User: What surface does this nanobody cover on its target, a PASTA domain-containing protein from Actinomycetota?

Target sequence: MANTRVHRLISDGPPIRTWVMPDLGGLGRQRAESWVEDSGFRVTVRQVRITGRPAGTVVGQLPLAGYPIRSNDIVELTVAR

Starting nanobody: QVQLVESGGGLVQPGGSLRLSCAASGFTLSDYSMYWVRQAPGKGPEWLSHMGPDGGFIKYTDSVKGRFTISRDNAKNTLYLQMNSLKPDDTAVYYCVAYGGGRHRNTYWGQGTQVTVSS

Modelled complex:
């Protein structure tokens, strides 16, 4: 059993909450950015050239889907251009 | 000033092996979630492997599980990807990526190293 108590430490700010990162793949950039901002996270966008995908489509994300994300974490979206 | 520099790519025959290195400077590598990501020309990125902070959490995507191994050397501040049983479909530019969440406010990408698997 590898449980640890470190996850219970409280910072000077509000209690830290952990959420599960959804899969944003396939969404349009604006919709994905709105979800991120409305959820209380910060967003940045990285663009890549991809053959056969509509410009503005989300093709990658950090954190990955299913991974934990915490208050004030930043989401990096990779978007087709 | 933060820098990630990948090396160790090259041309290799199917079935061969390569070891990629990613040297980090300007930050302590073990404080970040570290990823290996590859991108073939005209294709989207594929996240291959993840090592969490302090090295205690390791994941692989199914396409490389059992063939690729992520590791690190804290003394050299360097991340590695051992790639065995290479296939033509593994041909891509391989990137080392550091994700620090909100604490560091940035995600850092290296310049990439080319791996070409060709018979």

Reply: It covers a largely beta-strand face, where the target's Leu62, Pro63, Leu64, Tyr67 and Ile74 form a hydrophobic patch, with charged Arg42, Arg46, Asp73 and Glu76 around it. All structures here are computed, and every binding verdict is a prediction from a modelled interface, not a measurement. Numbering is sequential along each chain, not an antibody scheme.

User: The first trial makes Tyr99→Lys and Gly101→Ala in the binder's CDR3. Tyr99 lies against target Leu62, Pro63 and Ile74 and hydrogen-bonds to the Ile74 backbone, while Gly101 grazes Asp73 and Ile74. Is complex formation favoured or disfavoured?

Reply: Strongly disfavoured, the prediction says, so the starting design remains the incumbent, the best so far. No reliable pose emerges. Lysine probably suits the hydrophobic patch poorly, though alanine may contribute.

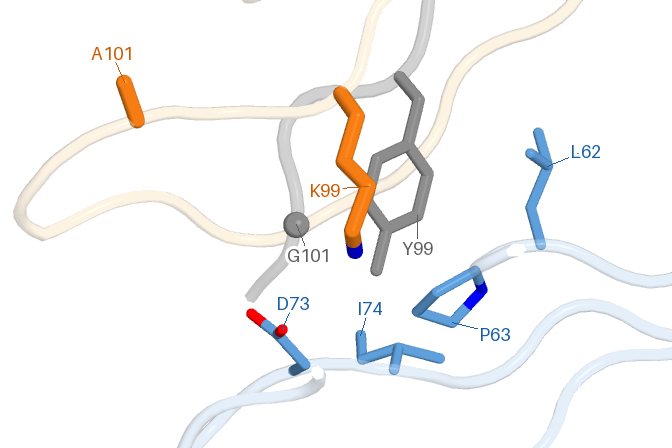
Tyr99→Lys and Gly101→Ala by target Leu62, Pro63, Asp73 and Ile74, with old side chains gray, new ones orange and target residues blue. Throughout, dashed lines are the polar contacts of just the one model drawn; a bond that most other predictions lack is treated as absent in the text.

User: Next come Pro53→Ser, at a CDR2 position with no lasting target contact, and Gly101→Thr, beside target Asp73. Do they give better affinity than the incumbent has?

Reply: Yes, predicted affinity is better, and this becomes the incumbent. Ser53 stays off the target, but Thr101 rests against Asp73. Binder Tyr35 gains contact with target Tyr67, and binder Arg105 meets target Arg42 and hydrogen-bonds to the Asn72 backbone, while Gly102 loses its bond to Asp73. Threonine may reseat the loop, but neither substitution is tested alone.

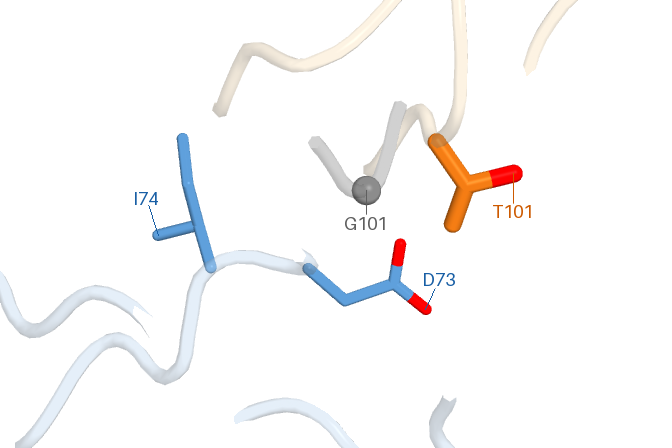
Gly101→Thr beside target Asp73 and Ile74.

User: Leu29→Ile in CDR1 and His104→Asn in CDR3 replace residues with no consistent target contact. Do they hurt binding?

Reply: Yes, predicted binding suffers badly. Neither new residue engages the target, yet binder Tyr35 loses target Tyr67 and binder Arg105 loses Ile74. The effect seems indirect, and these contacts hardly explain its size.

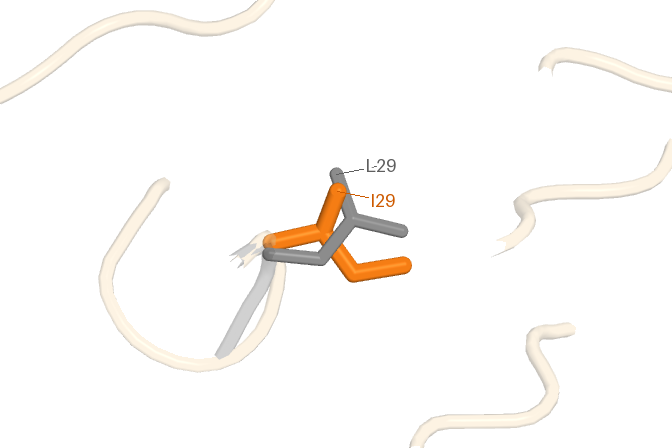
Leu29→Ile, with no target residue near enough to draw.

User: Phe57→Leu alters a CDR2 residue away from the interface. With it comes Arg105→Lys, where arginine touches target Asn72, Ile74 and the like-charged Arg42, and bonds to the Asn72 backbone. Is binding unchanged?

Reply: No, modelled binding goes down. Leu57 makes no lasting contact, and Lys105 keeps the Asn72 and Ile74 interactions but leaves Arg42. Losing that contact may cost something, as may the smaller residue at 57.

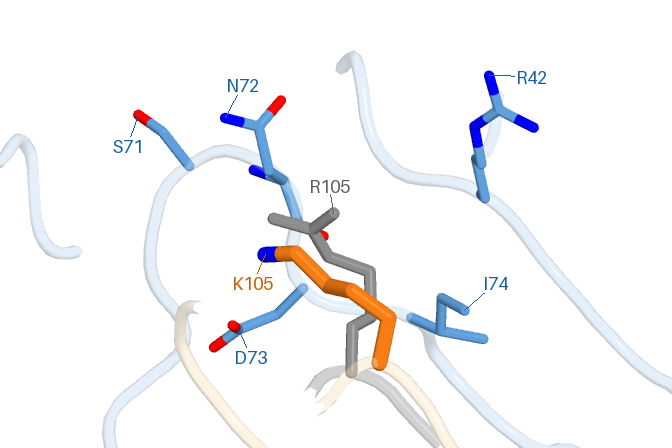
Arg105→Lys near target Arg42, Asn72 and Ile74.

User: CDR1's Tyr35 sits on target Leu62, Leu64 and Tyr67, and Thr101 on Asp73. Is the Tyr35→Trp, Thr101→Pro variant a stronger binder?

Reply: No, it is predicted to be weaker. Trp35 reaches the same residues, but Pro101 only brushes Asp73, and binder Arg105 lets go of target Asn72. Proline's constrained backbone may shift CDR3, although tryptophan's bulk could also matter.

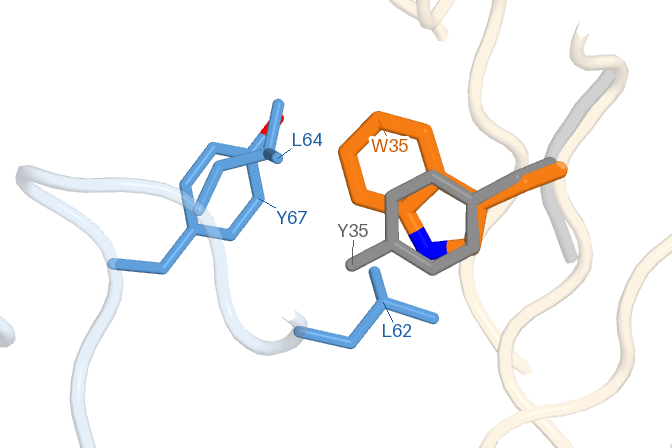
Tyr35→Trp against target Leu62, Leu64 and Tyr67.

User: Tyr99→Ser replaces the ring on the target's hydrophobic patch, and Gly102→Asp a residue skimming target Asp73. Do they favour complex formation?

Reply: They heavily disfavour it in the model, which finds no dependable pose. Serine is probably too short to cover the patch, and aspartate could repel Asp73.

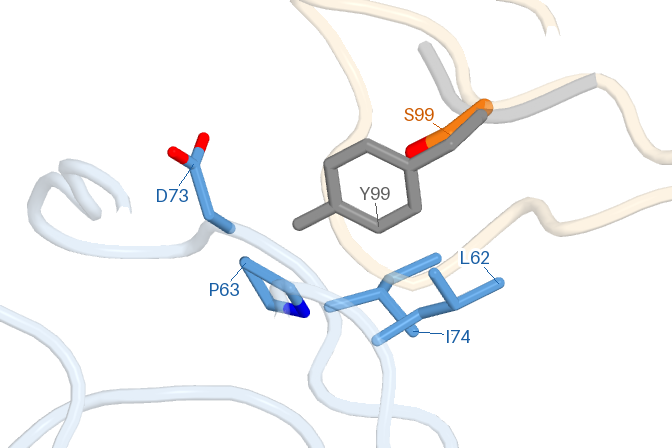
Tyr99→Ser, laid onto the earlier design's pose, by target Leu62, Pro63 and Ile74.

User: In CDR3, Gly102 lightly touches target Asp73, and Asn106 grazes Ile74. Do Gly102→Ser and Asn106→Leu improve affinity?

Reply: No, expected affinity is far poorer. Ser102 still skims Asp73, Leu106 loses touch with the target, and binder Arg105 comes off Arg42 and Ile74. The loop's shape may depend on glycine, asparagine or both.

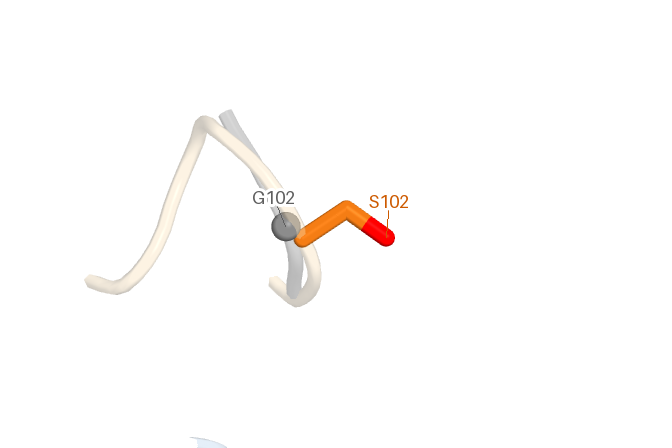
Gly102→Ser, with no target residue close enough to show.

User: Tyr35→Asp changes the ring on target Leu62, Leu64 and Tyr67, and Thr107→Ile the CDR3 residue against target Glu76. Does the pair hurt binding?

Reply: Yes, severely by prediction, and no trustworthy pose remains. A charge among leucines is likely costly, and isoleucine offers no polar group to Glu76.

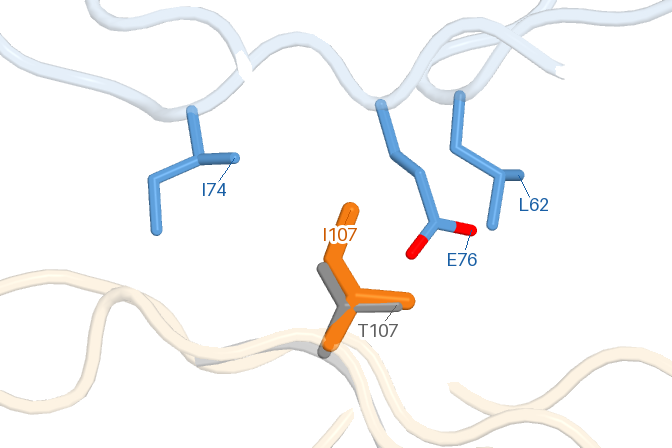
Thr107→Ile, laid onto the earlier design's pose, near target Leu62, Ile74 and Glu76.

User: Ser53→Pro restores the starting residue at a position off the target, and Tyr99→Phe removes the hydroxyl that bonds to the target's Ile74 backbone. Does binding stay the same?

Reply: No, computed binding falls steeply, and the placement becomes uncertain. The starting design holds a pose with Pro53, so suspicion falls on the missing hydroxyl.

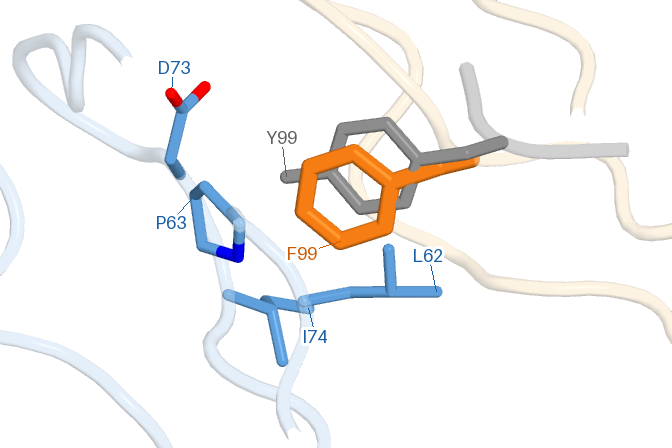
Tyr99→Phe by target Leu62, Pro63 and Ile74.

User: In CDR2, His50 leans on target Tyr67 and Lys59 just reaches it. Do His50→Tyr and Lys59→Trp make a stronger binder?

Reply: No, a much weaker one is predicted, without a settled pose. Two larger rings may crowd the space around Tyr67.

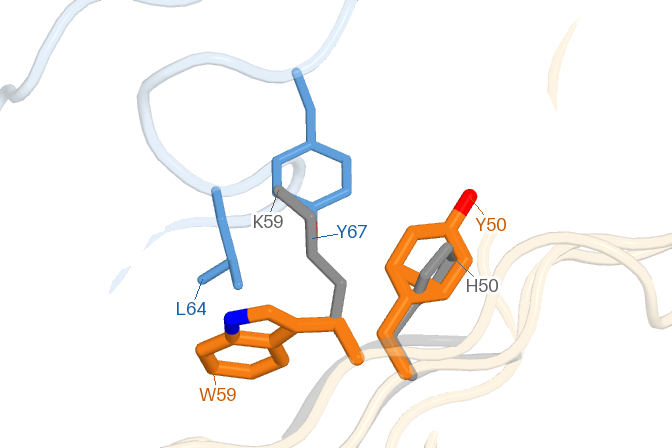
Lys59→Trp and His50→Tyr near target Leu64 and Tyr67.

User: Tyr99→Asp and Thr107→Met change the residues on the target's hydrophobic patch and Glu76, respectively. Is the complex favoured or disfavoured?

Reply: Greatly disfavoured in the prediction, with no credible pose. Aspartate would bring a water-seeking charge to a nonpolar surface, and methionine lacks threonine's hydroxyl, so either could be responsible.

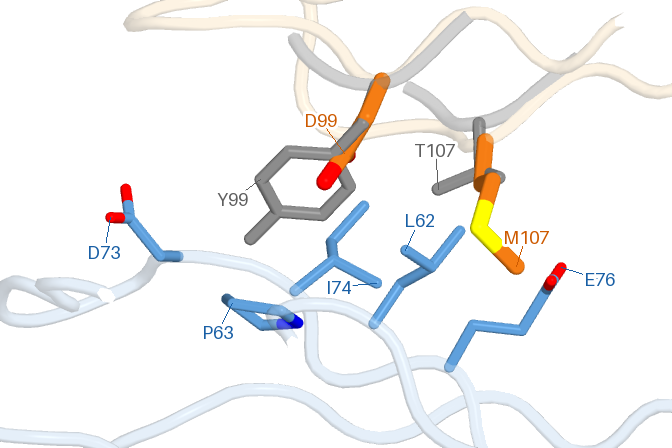
Tyr99→Asp and Thr107→Met, laid onto the earlier design's pose, near target Leu62, Ile74 and Glu76.

User: Val97, at the base of CDR3, brushes target Leu62, and Asn106 brushes Ile74. Do Val97→Ile and Asn106→His give better affinity?

Reply: No, modelled affinity is much poorer. Both new residues keep the same faint contacts, which leaves the drop unexplained.

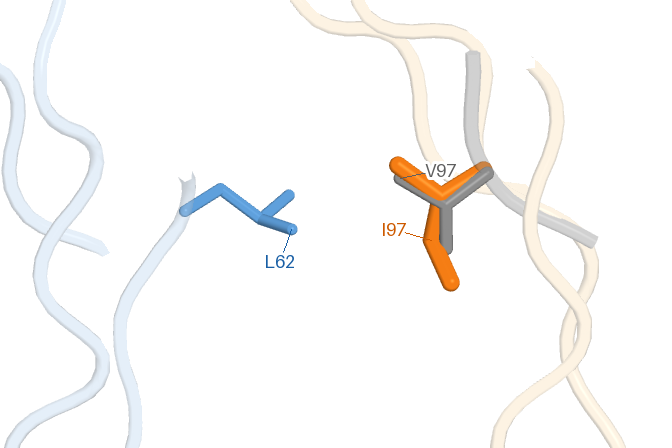
Val97→Ile beside target Leu62.

User: Now Val97→Ile, next to target Leu62, is paired with Tyr99→Phe, at the hydrogen bond to target Ile74. Does that hurt binding?

Reply: Yes, the predicted loss is large, and the binder has no well-defined position. Ile97 allows a pose in the previous trial, which again points toward the tyrosine hydroxyl.

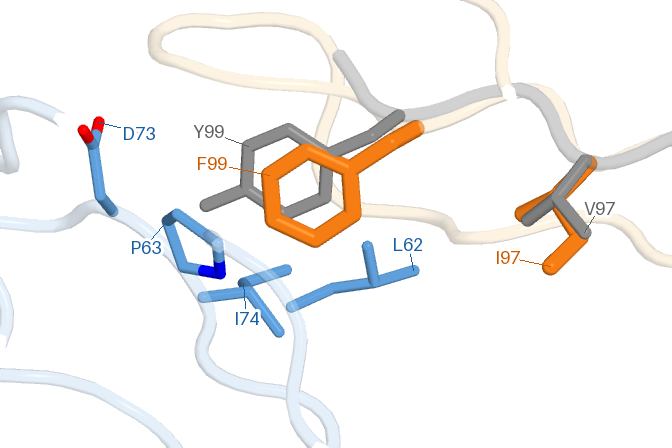
Tyr99→Phe and Val97→Ile near target Leu62, Pro63 and Ile74.

User: Tyr35 contacts target Leu62, Leu64 and Tyr67, whereas Phe57 has no regular partner. Do Tyr35→Gln and Phe57→Arg leave binding unchanged?

Reply: No, it drops sharply in the model, and no pose is convincing. Glutamine probably cannot replace a broad ring against the leucines, while arginine's part is unknown.

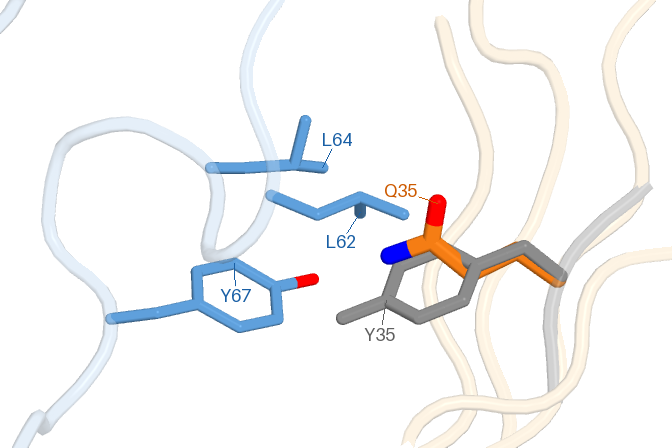
Tyr35→Gln, laid onto the earlier design's pose, by target Leu62, Leu64 and Tyr67.

User: Tyr99→Phe and Thr101→Val each remove a hydroxyl, from residues touching target Ile74 and Asp73 respectively. Is this variant stronger?

Reply: No, it is expected to bind far more weakly, again with no reliable pose. Phe99 has now fared this way with three different partners, suggesting that a ring without the hydrogen bond is not enough.

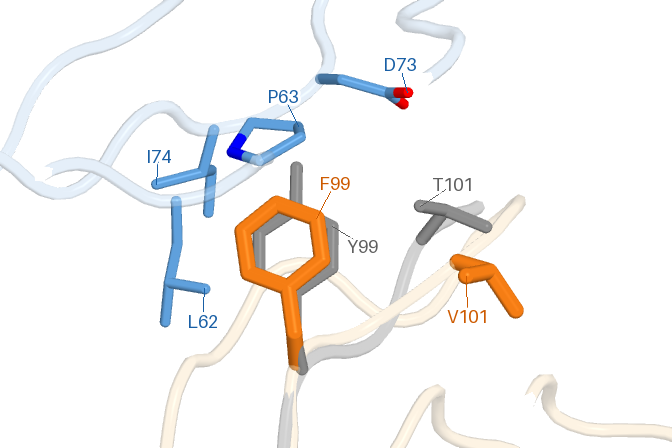
Tyr99→Phe and Thr101→Val by target Leu62, Pro63, Asp73 and Ile74.

User: The same positions, on the target's hydrophobic patch and Asp73, now take Tyr99→Lys and Thr101→Pro. Is complex formation favoured?

Reply: It is predicted to be strongly disfavoured, and the pose is unresolved. Pro101 retains a pose alongside Trp35, so lysine is the likelier cause.

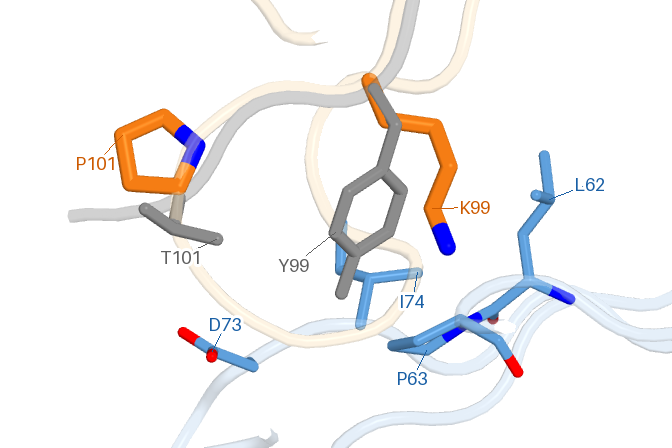
Tyr99→Lys and Thr101→Pro, laid onto the earlier design's pose, near target Leu62, Pro63, Asp73 and Ile74.

User: Tyr35 covers target Leu62, Leu64 and Tyr67, and Lys59 grazes Tyr67. Do Tyr35→Asn and Lys59→Thr raise affinity?

Reply: No, computed affinity is far lower, with no dependable placement. Of the replacements at 35, only tryptophan keeps a pose, which suggests this surface needs an aromatic side chain.

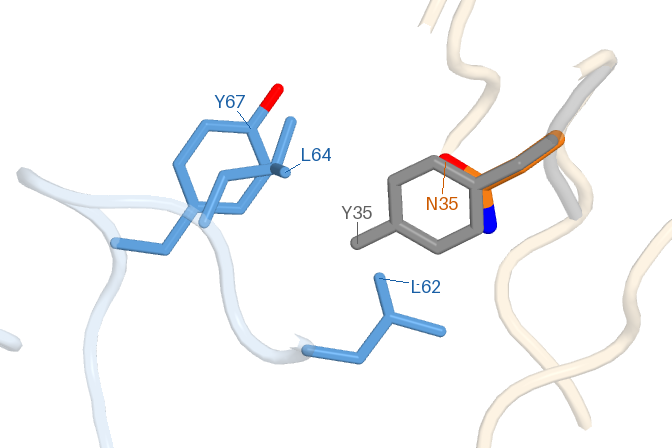
Tyr35→Asn, laid onto the earlier design's pose, by target Leu62, Leu64 and Tyr67.

User: Tyr99→Arg replaces the ring on the target's hydrophobic patch, and Arg105→Glu reverses the charge beside target Arg42. Do they hurt binding?

Reply: Yes, predicted binding is much worse, and no clear pose appears. Glutamate could in principle pair with Arg42, but losing Tyr99 probably masks any benefit.

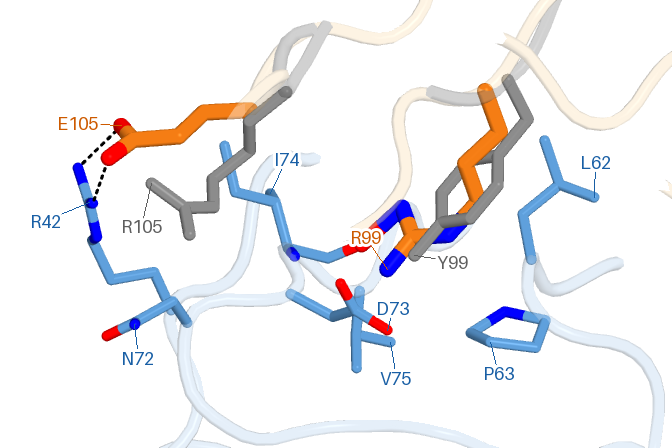
Tyr99→Arg and Arg105→Glu near target Arg42, Leu62, Asn72 and Ile74.

User: His104 has no lasting target contact, while Arg105 touches target Arg42, Asn72 and Ile74. Do His104→Asn and Arg105→Gly leave binding unchanged?

Reply: No, predicted binding goes up, making this the incumbent. The backbones of binder Gly102, Arg103 and Gly105 now hydrogen-bond to target Arg42, which Asn104 lightly touches. Gly102 also regains its bond to Asp73, though Tyr35 loses target Tyr67. Removing a bulky positive side chain, which lysine would not achieve, plausibly lets the loop close around Arg42. Asn104 also appears in a much poorer variant with Ile29, but neither substitution here is isolated.

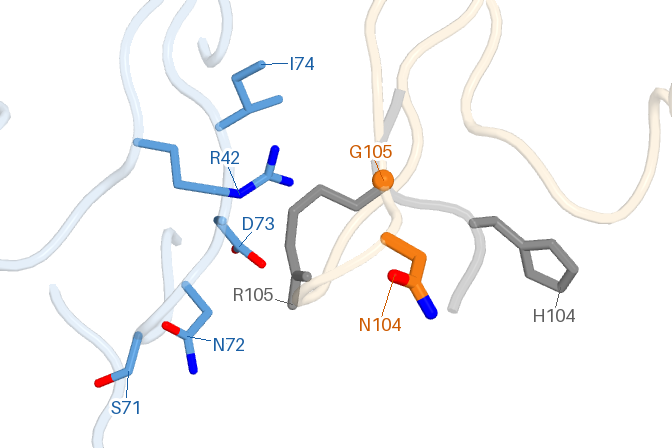
Arg105→Gly and His104→Asn near target Arg42, Asn72, Asp73 and Ile74.

User: Which design is best overall?

Reply: This latest incumbent, which carries Pro53→Ser, Gly101→Thr, His104→Asn and Arg105→Gly. It is predicted to bind far better than the start, with a confidently modelled interface.

Final sequence: QVQLVESGGGLVQPGGSLRLSCAASGFTLSDYSMYWVRQAPGKGPEWLSHMGSDGGFIKYTDSVKGRFTISRDNAKNTLYLQMNSLKPDDTAVYYCVAYGTGRNGNTYWGQGTQVTVSS

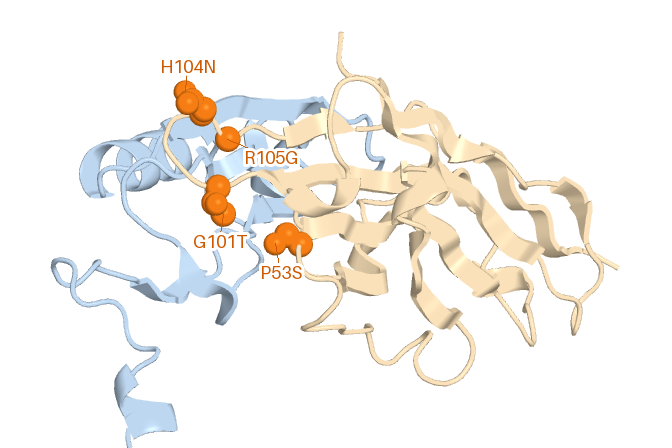
The final complex, with the target pale blue, the binder pale orange and side chains that differ from the start as orange spheres.

User: What does this target want from a binder?

Reply: The predictions favour aromatic cover for its hydrophobic patch: binder Tyr35 on target Leu62, Trp47 on Leu62 and Leu64, His50 on Tyr67, and especially Tyr99 on Leu62, Pro63 and Ile74, with its hydroxyl bonded to the Ile74 backbone. At the charged rim, they favour a CDR3 with glycines at 102 and 105, offering backbone hydrogen bonds to target Arg42 and Asp73, and Thr107 against Glu76.

The framework contributes too, though no trial tests these positions. Binder Trp109 meets target Arg46 and bonds to Glu76, Gln39 touches Val48, Pro45 touches Thr78, and Gly42 pairs backbones with Thr51.

With the caution that every substitution comes paired, the predictions argue against replacing Tyr99, putting nonaromatic polar residues at 35, enlarging 50 and 59 together, or swapping Asn106 or Thr107 for bulkier residues.